Fitting an antibody to holo-ACP synthase

A histidine sits on a loop between helices in holo-ACP synthase from Faecalibaculum rodentium. That loop and the nearby helices form the target site for an antibody Fv, made of heavy chain (HC) and light chain (LC) variable domains. Every structure and change in binding here comes from computation, not measurement.

Target sequence: MIEGTGCDLVRISRIDRYLDQLETRILSQADRRLAAGFSRKRRLEFAAGRFALKESLVKAFHGTRTAGSFLIETGESGQPVVVGERLRISCSVSHDGEYAMAWVVVES

Starting design: VH: QVQLQQSGAELVKPGASVKISCKASGYTFTDYHMNWVKQRPGKGLEWIGQIDPERGSTNYNGKFKGKATLTADKSSSTAYMQFSSLTSEDSAVYFCARLDISDGSGMDYWGQGTTLTVSS VL: DIQMTQTTSSLSASLGDRVSISCRASQDLSGYLNWYQQKPDGTVKLLIHYAFFLQSGVPSRFSGSGFGTDYSLTITNLEQEDIATYFCQQAFGYPYTFGAGTKLEIK

The two are predicted to dock like this:
Amino acid sequence: MIEGTGCDLVRISRIDRYLDQLETRILSQADRRLAAGFSRKRRLEFAAGRFALKESLVKAFHGTRTAGSFLIETGESGQPVVVGERLRISCSVSHDGEYAMAWVVVES
Amino acid sequence: QVQLQQSGAELVKPGASVKISCKASGYTFTDYHMNWVKQRPGKGLEWIGQIDPERGSTNYNGKFKGKATLTADKSSSTAYMQFSSLTSEDSAVYFCARLDISDGSGMDYWGQGTTLTVSS
Amino acid sequence: DIQMTQTTSSLSASLGDRVSISCRASQDLSGYLNWYQQKPDGTVKLLIHYAFFLQSGVPSRFSGSGFGTDYSLTITNLEQEDIATYFCQQAFGYPYTFGAGTKLEIK
Repeated sequence: MIEGTGCDLVRISRIDRYLDQLETRILSQADRRLAAGFSRKRRLEFAAGRFALKESLVKAFHGTRTAGSFLIETGESGQPVVVGERLRISCSVSHDGEYAMAWVVVES
Repeated sequence: QVQLQQSGAELVKPGASVKISCKASGYTFTDYHMNWVKQRPGKGLEWIGQIDPERGSTNYNGKFKGKATLTADKSSSTAYMQFSSLTSEDSAVYFCARLDISDGSGMDYWGQGTTLTVSS
Repeated sequence: DIQMTQTTSSLSASLGDRVSISCRASQDLSGYLNWYQQKPDGTVKLLIHYAFFLQSGVPSRFSGSGFGTDYSLTITNLEQEDIATYFCQQAFGYPYTFGAGTKLEIK
């Protein structure tokens, strides 16, 4: 049964001047180490995707959870994985030049 | 135009109850949480709690549990806050504020405030 | 509860000045910090959400910065309309909490 869904769209130019601050706030320690090897363009896309994903999670849980309560890591294939949750969470992140988008489905 | 119109000032005696209203317009009422904030002179701002008008679920600051009751009426796009057993410590200005749960969960639009005076 | 500290209760500055208002949290907020302006007539307006995103319609002379526990609001080219009290607020965890406010006066 679907308990909730959420999506969020982030204009990448909105976060460009704040990239270092956003990375520190939104990425796990492991993801920050991973991103240190990226080009700036890839760092922006990666951070924007994680921000969009946290915002999508807040929407999927109907605002009953703060974004800070979710832990996101990078899976074996490079995909985002929401960890430590009882409910099944499926998510995807995509970007198209100027935007990043995330989508979340929460199932019981 | 997003607008939150609160009910007028209240002058009440200790021990009474009061119900403050917040009428929303210019947006889909059930798409946003409604928050309530207390302001006493010199005491700054205190968050009382929030209600999800779509689901009726509430989340209270523990300091106000048992004191304040939040409700919402979808058909009139109106949120309510009821206080019971009023004391002089409840004299304050009370705001309703719409919360956008995206982009850091900011209270992006505020009502004009309702002054409550509890006097013997 | 997360405590929010604004150590400066009031601040005087001249038109055209740059000022910064500080806010410190008792724990890491991960950027979930908002700034509000309360005008002398009591009206309240959100200026900054998520520590640095400017609300639509807010002048670009307002900016936010900070991370972890330390945040600031900066106002450049001060104008008469900037006379207000400024509050920080954390949205990281329940209950939401506010700083005590910093009153800005123009001399």

Numbering runs sequentially along each chain. Antibody residues are marked HC or LC, and unmarked residues belong to the target. Each round modifies the baseline, the best design so far.

Round 1. What happens with I to L at HC position 101, S to P at LC position 30 and F to M at LC position 52?

Result: The variant is a poorer predicted binder and is dropped. In the baseline, HC I101 rests against V58, K59 and G63, LC S30 grazes R25, and LC F52 lies against Y18, Q21, L22 and R25. Reshaping these side chains may spoil the fit, but the variant cannot be placed reliably.

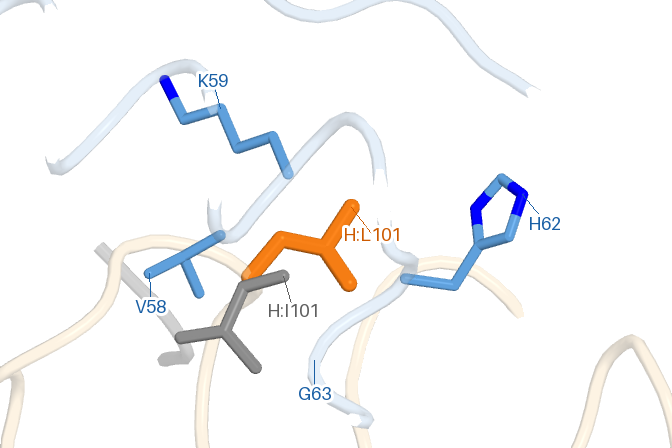
I to L at HC position 101, overlaid on the baseline pose, with the old side chain gray, the new one orange and target V58, K59, H62 and G63 blue. These views use one predicted model apiece and draw its polar contacts as dashes; the description keeps to bonds found in a majority of the models.

Round 2. What about D to Y at HC position 52, with Y to S at LC position 32 and Y to F at LC position 50?

Result: These substitutions are predicted to destabilize the complex. HC D52 only brushes H62, while LC Y32 covers A67 and G68 and LC Y50 meets L22 and F51. Serine probably offers too little surface, though the new contacts are uncertain.

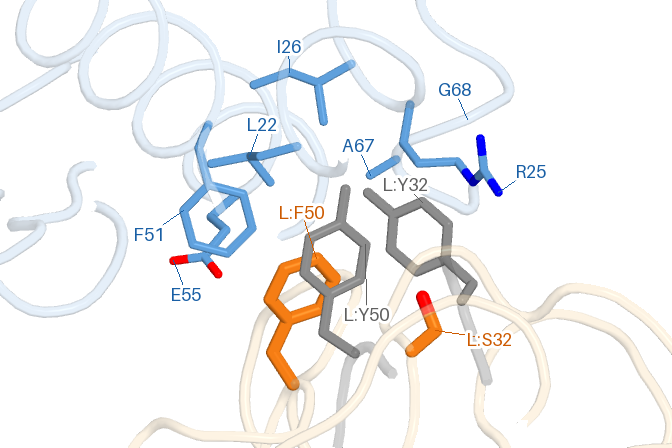
Y to F at LC position 50 and Y to S at LC position 32, near target L22, F51, A67 and G68.

Round 3. How do D to N at HC position 52 and Y to F at LC position 94 fare?

Result: They make a poorer predicted binder. The pair removes a charge near H62 and the hydroxyl through which LC Y94 hydrogen-bonds to the G63 backbone. No dependable structure shows which loss matters.

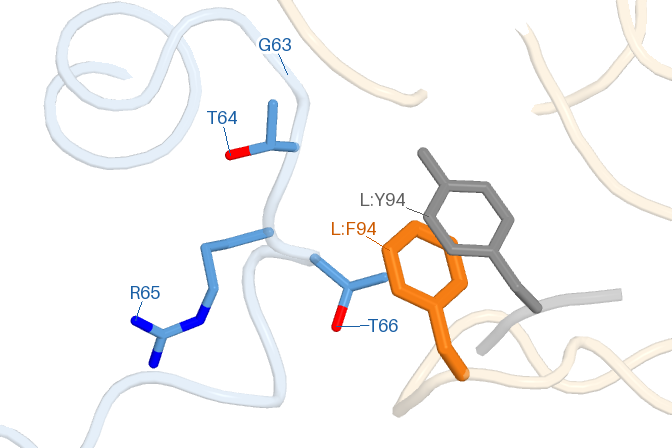
Y to F at LC position 94, beside target G63 through T66.

Round 4. What follows from R to H at HC position 55 and F to T at LC position 92?

Result: The pair is predicted to destabilize the complex, so the starting design remains the baseline. HC R55 leans on H62 and hydrogen-bonds to it. LC F92 covers G68 while its backbone bonds to T66. Shorter side chains may not reach as well, but the variant's position is unresolved.

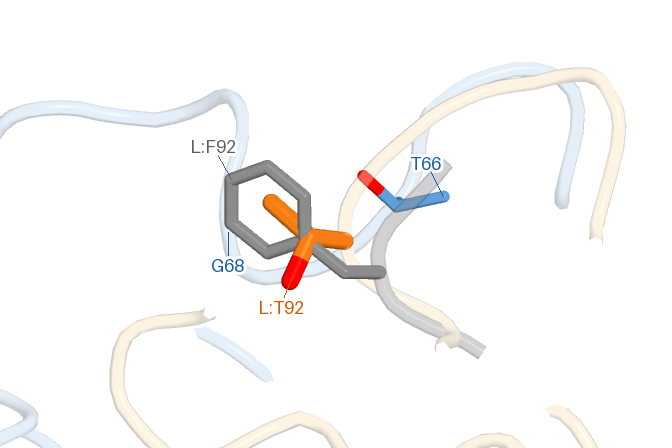
F to T at LC position 92, with target T66 and G68.

Round 5. What do I to Y at HC position 101 and Y to F at LC position 96 do?

Result: This design is a better predicted binder and becomes the baseline. HC Y101 keeps the isoleucine's contacts with V58, K59 and G63 and also reaches H62. LC F96 grazes T66, where tyrosine had no consistent contact. A broad ring plausibly covers the histidine loop better, though either substitution could be responsible.

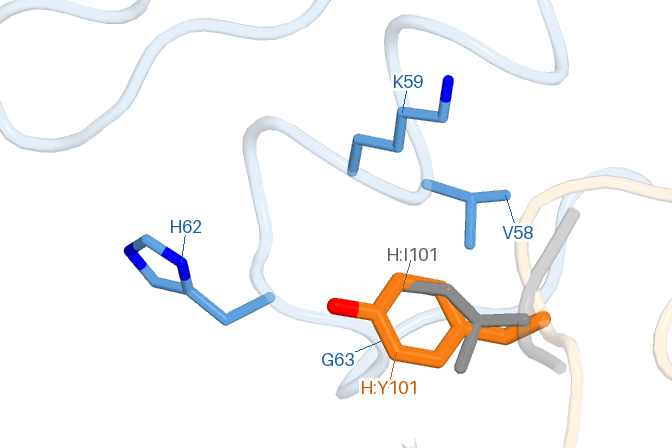
I to Y at HC position 101, with target V58, K59, H62 and G63.

Round 6. What about S to E at LC position 30 alone?

Result: It is predicted to stabilize the complex and is carried forward. Where serine only brushed R25, glutamate forms a salt bridge with K54. Its longer, negatively charged side chain appears well matched to this helical lysine.

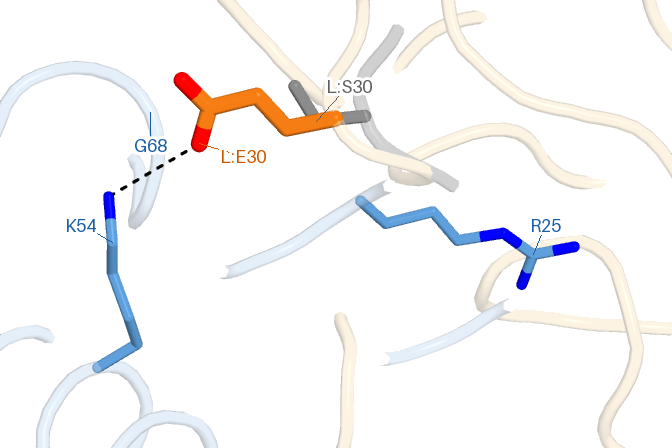
S to E at LC position 30, with target R25, K54 and G68.

Round 7. How does the LC respond to E to W at position 30, Y to M at position 32 and F to Q at position 96?

Result: The variant is a poorer predicted binder and is set aside. LC W30 trades the K54 salt bridge for glancing contact with T24, R25 and L27. LC M32 only skims A67, where tyrosine sat snugly, and LC Q96 loses the light touch on T66. Well-defined contacts seem to give way to loose ones.

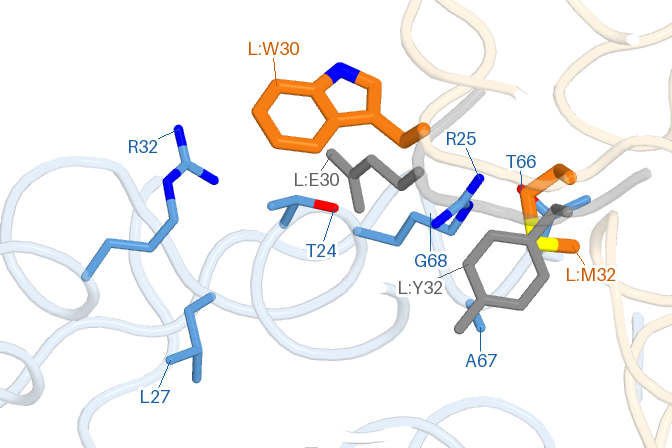
Y to M at LC position 32 and E to W at LC position 30, near target T24, R25, L27 and A67.

Round 8. What comes of H to G at HC position 33, D to G at HC position 52 and F to H at LC position 96?

Result: Together they are predicted to destabilize the complex greatly. HC H33 hydrogen-bonds to the H62 backbone and rests on G63, while HC D52 and LC F96 lightly touch the same loop. Glycines probably leave it unsupported, although no trustworthy arrangement emerges to confirm this.

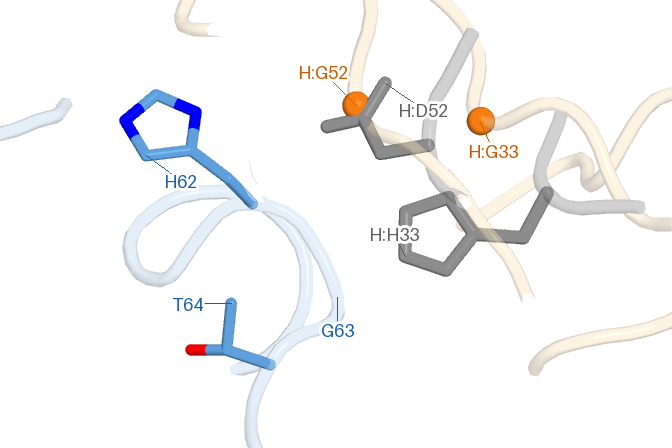
H to G at HC position 33 and D to G at HC position 52, with target H62, G63 and T64.

Round 9. What about S to E at HC position 102, F to L at LC position 52 and F to Y at LC position 96?

Result: This is a poorer predicted binder, and the round 6 baseline stands. HC E102 adds a salt bridge to serine's contact with K59, but brings its charge close to the acidic D8. LC L52 keeps the ring's partners and adds L22, while LC Y96 still grazes T66. Repulsion from D8 may outweigh the gains.

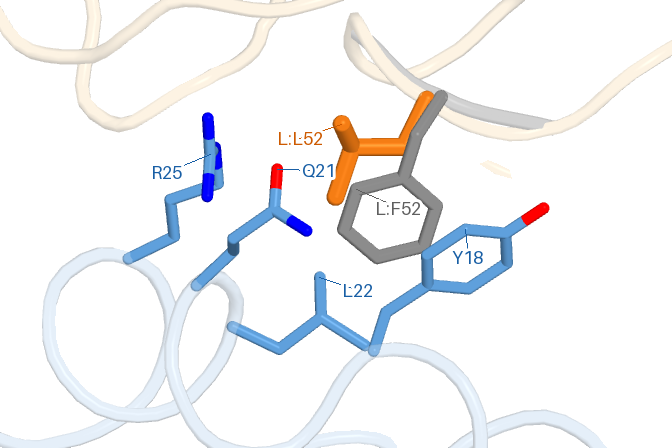
F to L at LC position 52, with target Y18, Q21, L22 and R25.

Round 10. How do H to N at HC position 33, G to S at HC position 104 and Y to F at LC position 94 fare?

Result: They give a far better predicted binder, the new baseline. HC N33 keeps the hydrogen bond to the H62 backbone, and HC S104 keeps glycine's backbone bond to E55. LC F94 gives up the bond to G63 but lies along T64 and R65 as well as T66. HC Q50 and HC N59 now bond to the backbones of G63 and T64, respectively, while some packing on V58, L22 and Y18 is lost.

A closer fit around the loop may explain the gain. The same LC substitution was part of the loss in round 3, so it cannot simply take the credit.

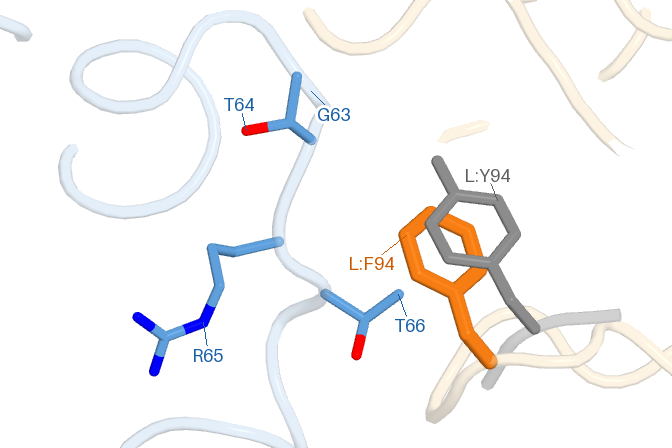
Y to F at LC position 94, with target G63, T64, R65 and T66.

Round 11. What does E to H at LC position 30 do?

Result: It is predicted to destabilize the complex severely. Histidine lies against R25 and bonds to its backbone, but glutamate's K54 salt bridge and S28 contact disappear. LC D28 also loses its salt bridge to R32, and LC Y32 its hold on K54 and E55. The acid seems to anchor this whole antibody loop.

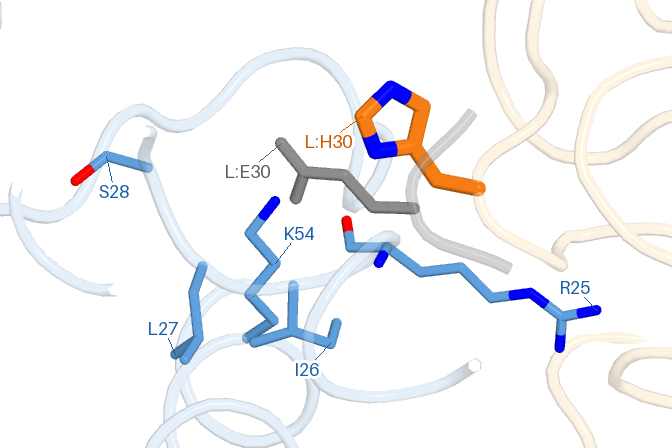
E to H at LC position 30, near target R25, S28 and K54.

Round 12. What happens in the LC with Y to W at position 50 and F to N at position 96?

Result: The variant is a much poorer predicted binder. LC W50 stays on F51 but exchanges I26 for L22, and LC N96 scarcely reaches T66, which phenylalanine now presses against in the baseline. New hydrogen bonds form to K59 and E55, yet the R32 salt bridge goes. The bulkier ring may shift the fit, or the smaller amide may loosen it.

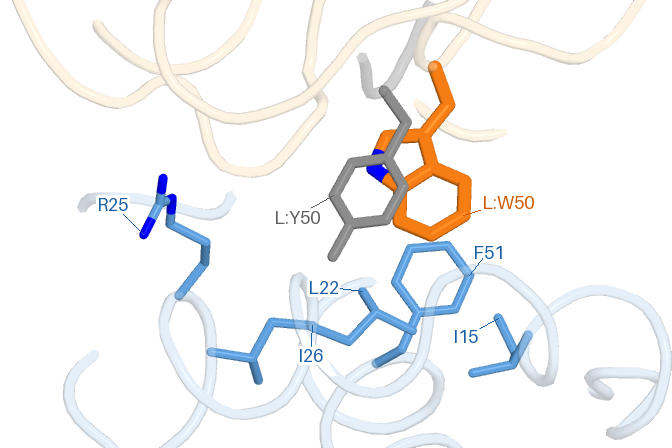
Y to W at LC position 50, near target L22, I26 and F51.

Round 13. What about N to G at HC position 33, F to Y at LC position 52 and F to N at LC position 92?

Result: The set is predicted to destabilize the complex sharply. HC G33 loses the bond to H62, and LC N92 keeps its backbone bond to T66 but releases G68. LC Y52 leaves R25 for Y18, Q21 and L22. Contacts with T64 and R32 also vanish, suggesting that added helix packing cannot compensate for these losses.

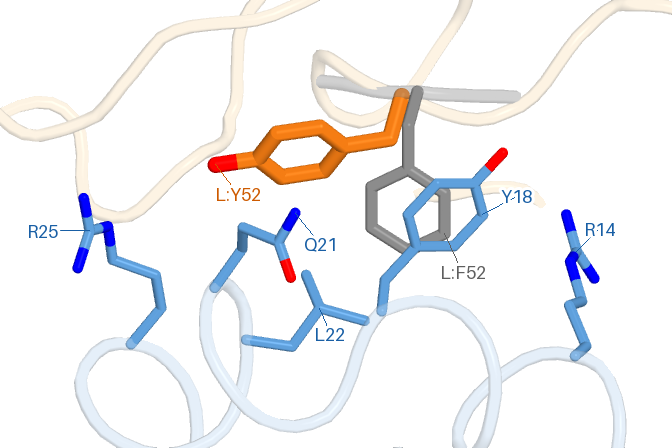
F to Y at LC position 52, near target Y18, Q21, L22 and R25.

Round 14. How does F to L at LC position 92 fare alone?

Result: It yields a far poorer predicted binder. Leucine retains the backbone bonds to T66 and G68 and still covers G68, so local contacts do not explain the drop. Elsewhere, LC D28 loses R32, LC E30 loses S28 and LC Y32 loses K54. Perhaps the aromatic ring helps position that neighboring antibody loop.

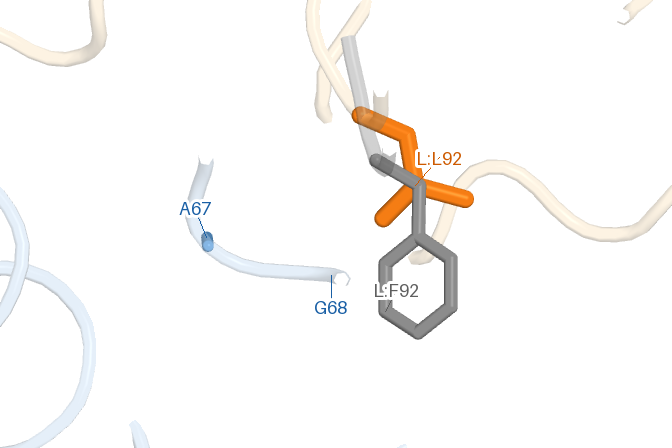
F to L at LC position 92, with target A67 and G68.

Round 15. What follows from R to Q at HC position 55, F to W at LC position 53 and F to S at LC position 94?

Result: These are predicted to destabilize the complex greatly. In the baseline, HC R55 holds H62, LC F53 rests on R14, and LC F94 spans T64 through T66. Smaller side chains may uncover the loop, and tryptophan may crowd R14, but the modelled placement is too uncertain to tell.

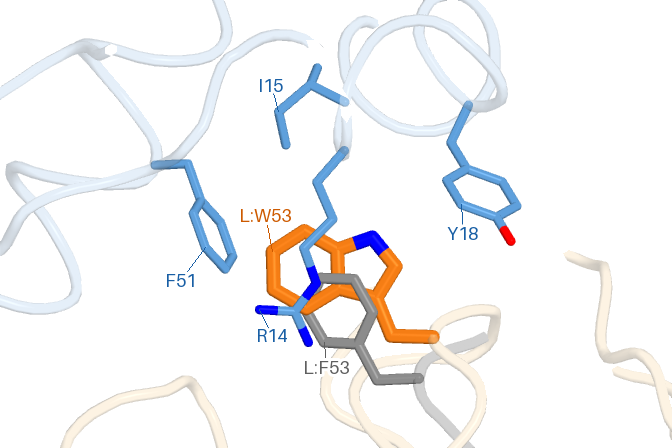
F to W at LC position 53, with target R14, I15, Y18 and F51.

The best design is the round 10 baseline, a far better predicted binder than the start, with a confidently modelled interface. It carries HC N33, Y101 and S104, together with LC E30, F94 and F96.

Final design: VH: QVQLQQSGAELVKPGASVKISCKASGYTFTDYNMNWVKQRPGKGLEWIGQIDPERGSTNYNGKFKGKATLTADKSSSTAYMQFSSLTSEDSAVYFCARLDYSDSSGMDYWGQGTTLTVSS VL: DIQMTQTTSSLSASLGDRVSISCRASQDLEGYLNWYQQKPDGTVKLLIHYAFFLQSGVPSRFSGSGFGTDYSLTITNLEQEDIATYFCQQAFGFPFTFGAGTKLEIK

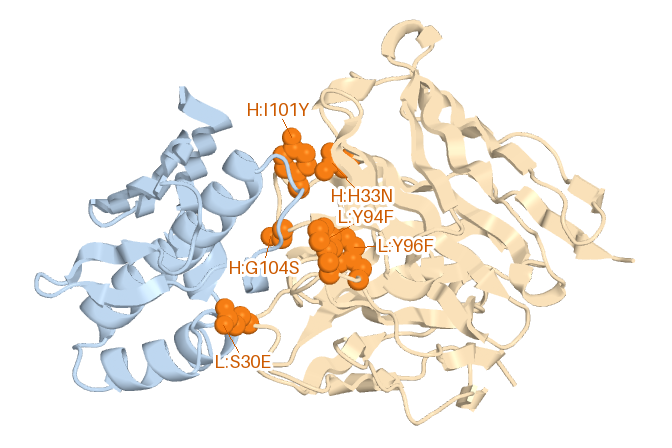
The whole final complex, with the target pale blue, the binder pale orange and side chains that differ from the start as orange spheres.

The predictions favor a binder that closely follows the target from H62 to G68. That means polar side chains for hydrogen bonding at HC positions 33, 50, 55 and 59, and aromatic rings at HC position 101 and LC positions 92, 94 and 96. Against the helices, they favor acids facing basic residues (LC E30 with K54, LC D28 with R32, HC D103 with R14), alongside rings at LC positions 32, 50, 52 and 53.

Single substitutions make the clearest case, for glutamate at LC position 30 and phenylalanine over leucine at LC position 92. The rest is inferred from contacts and combined changes, which argue against glycine at HC position 33, an acid near D8, tryptophan at LC positions 50 and 53, and small polar replacements for the rings lining the loop.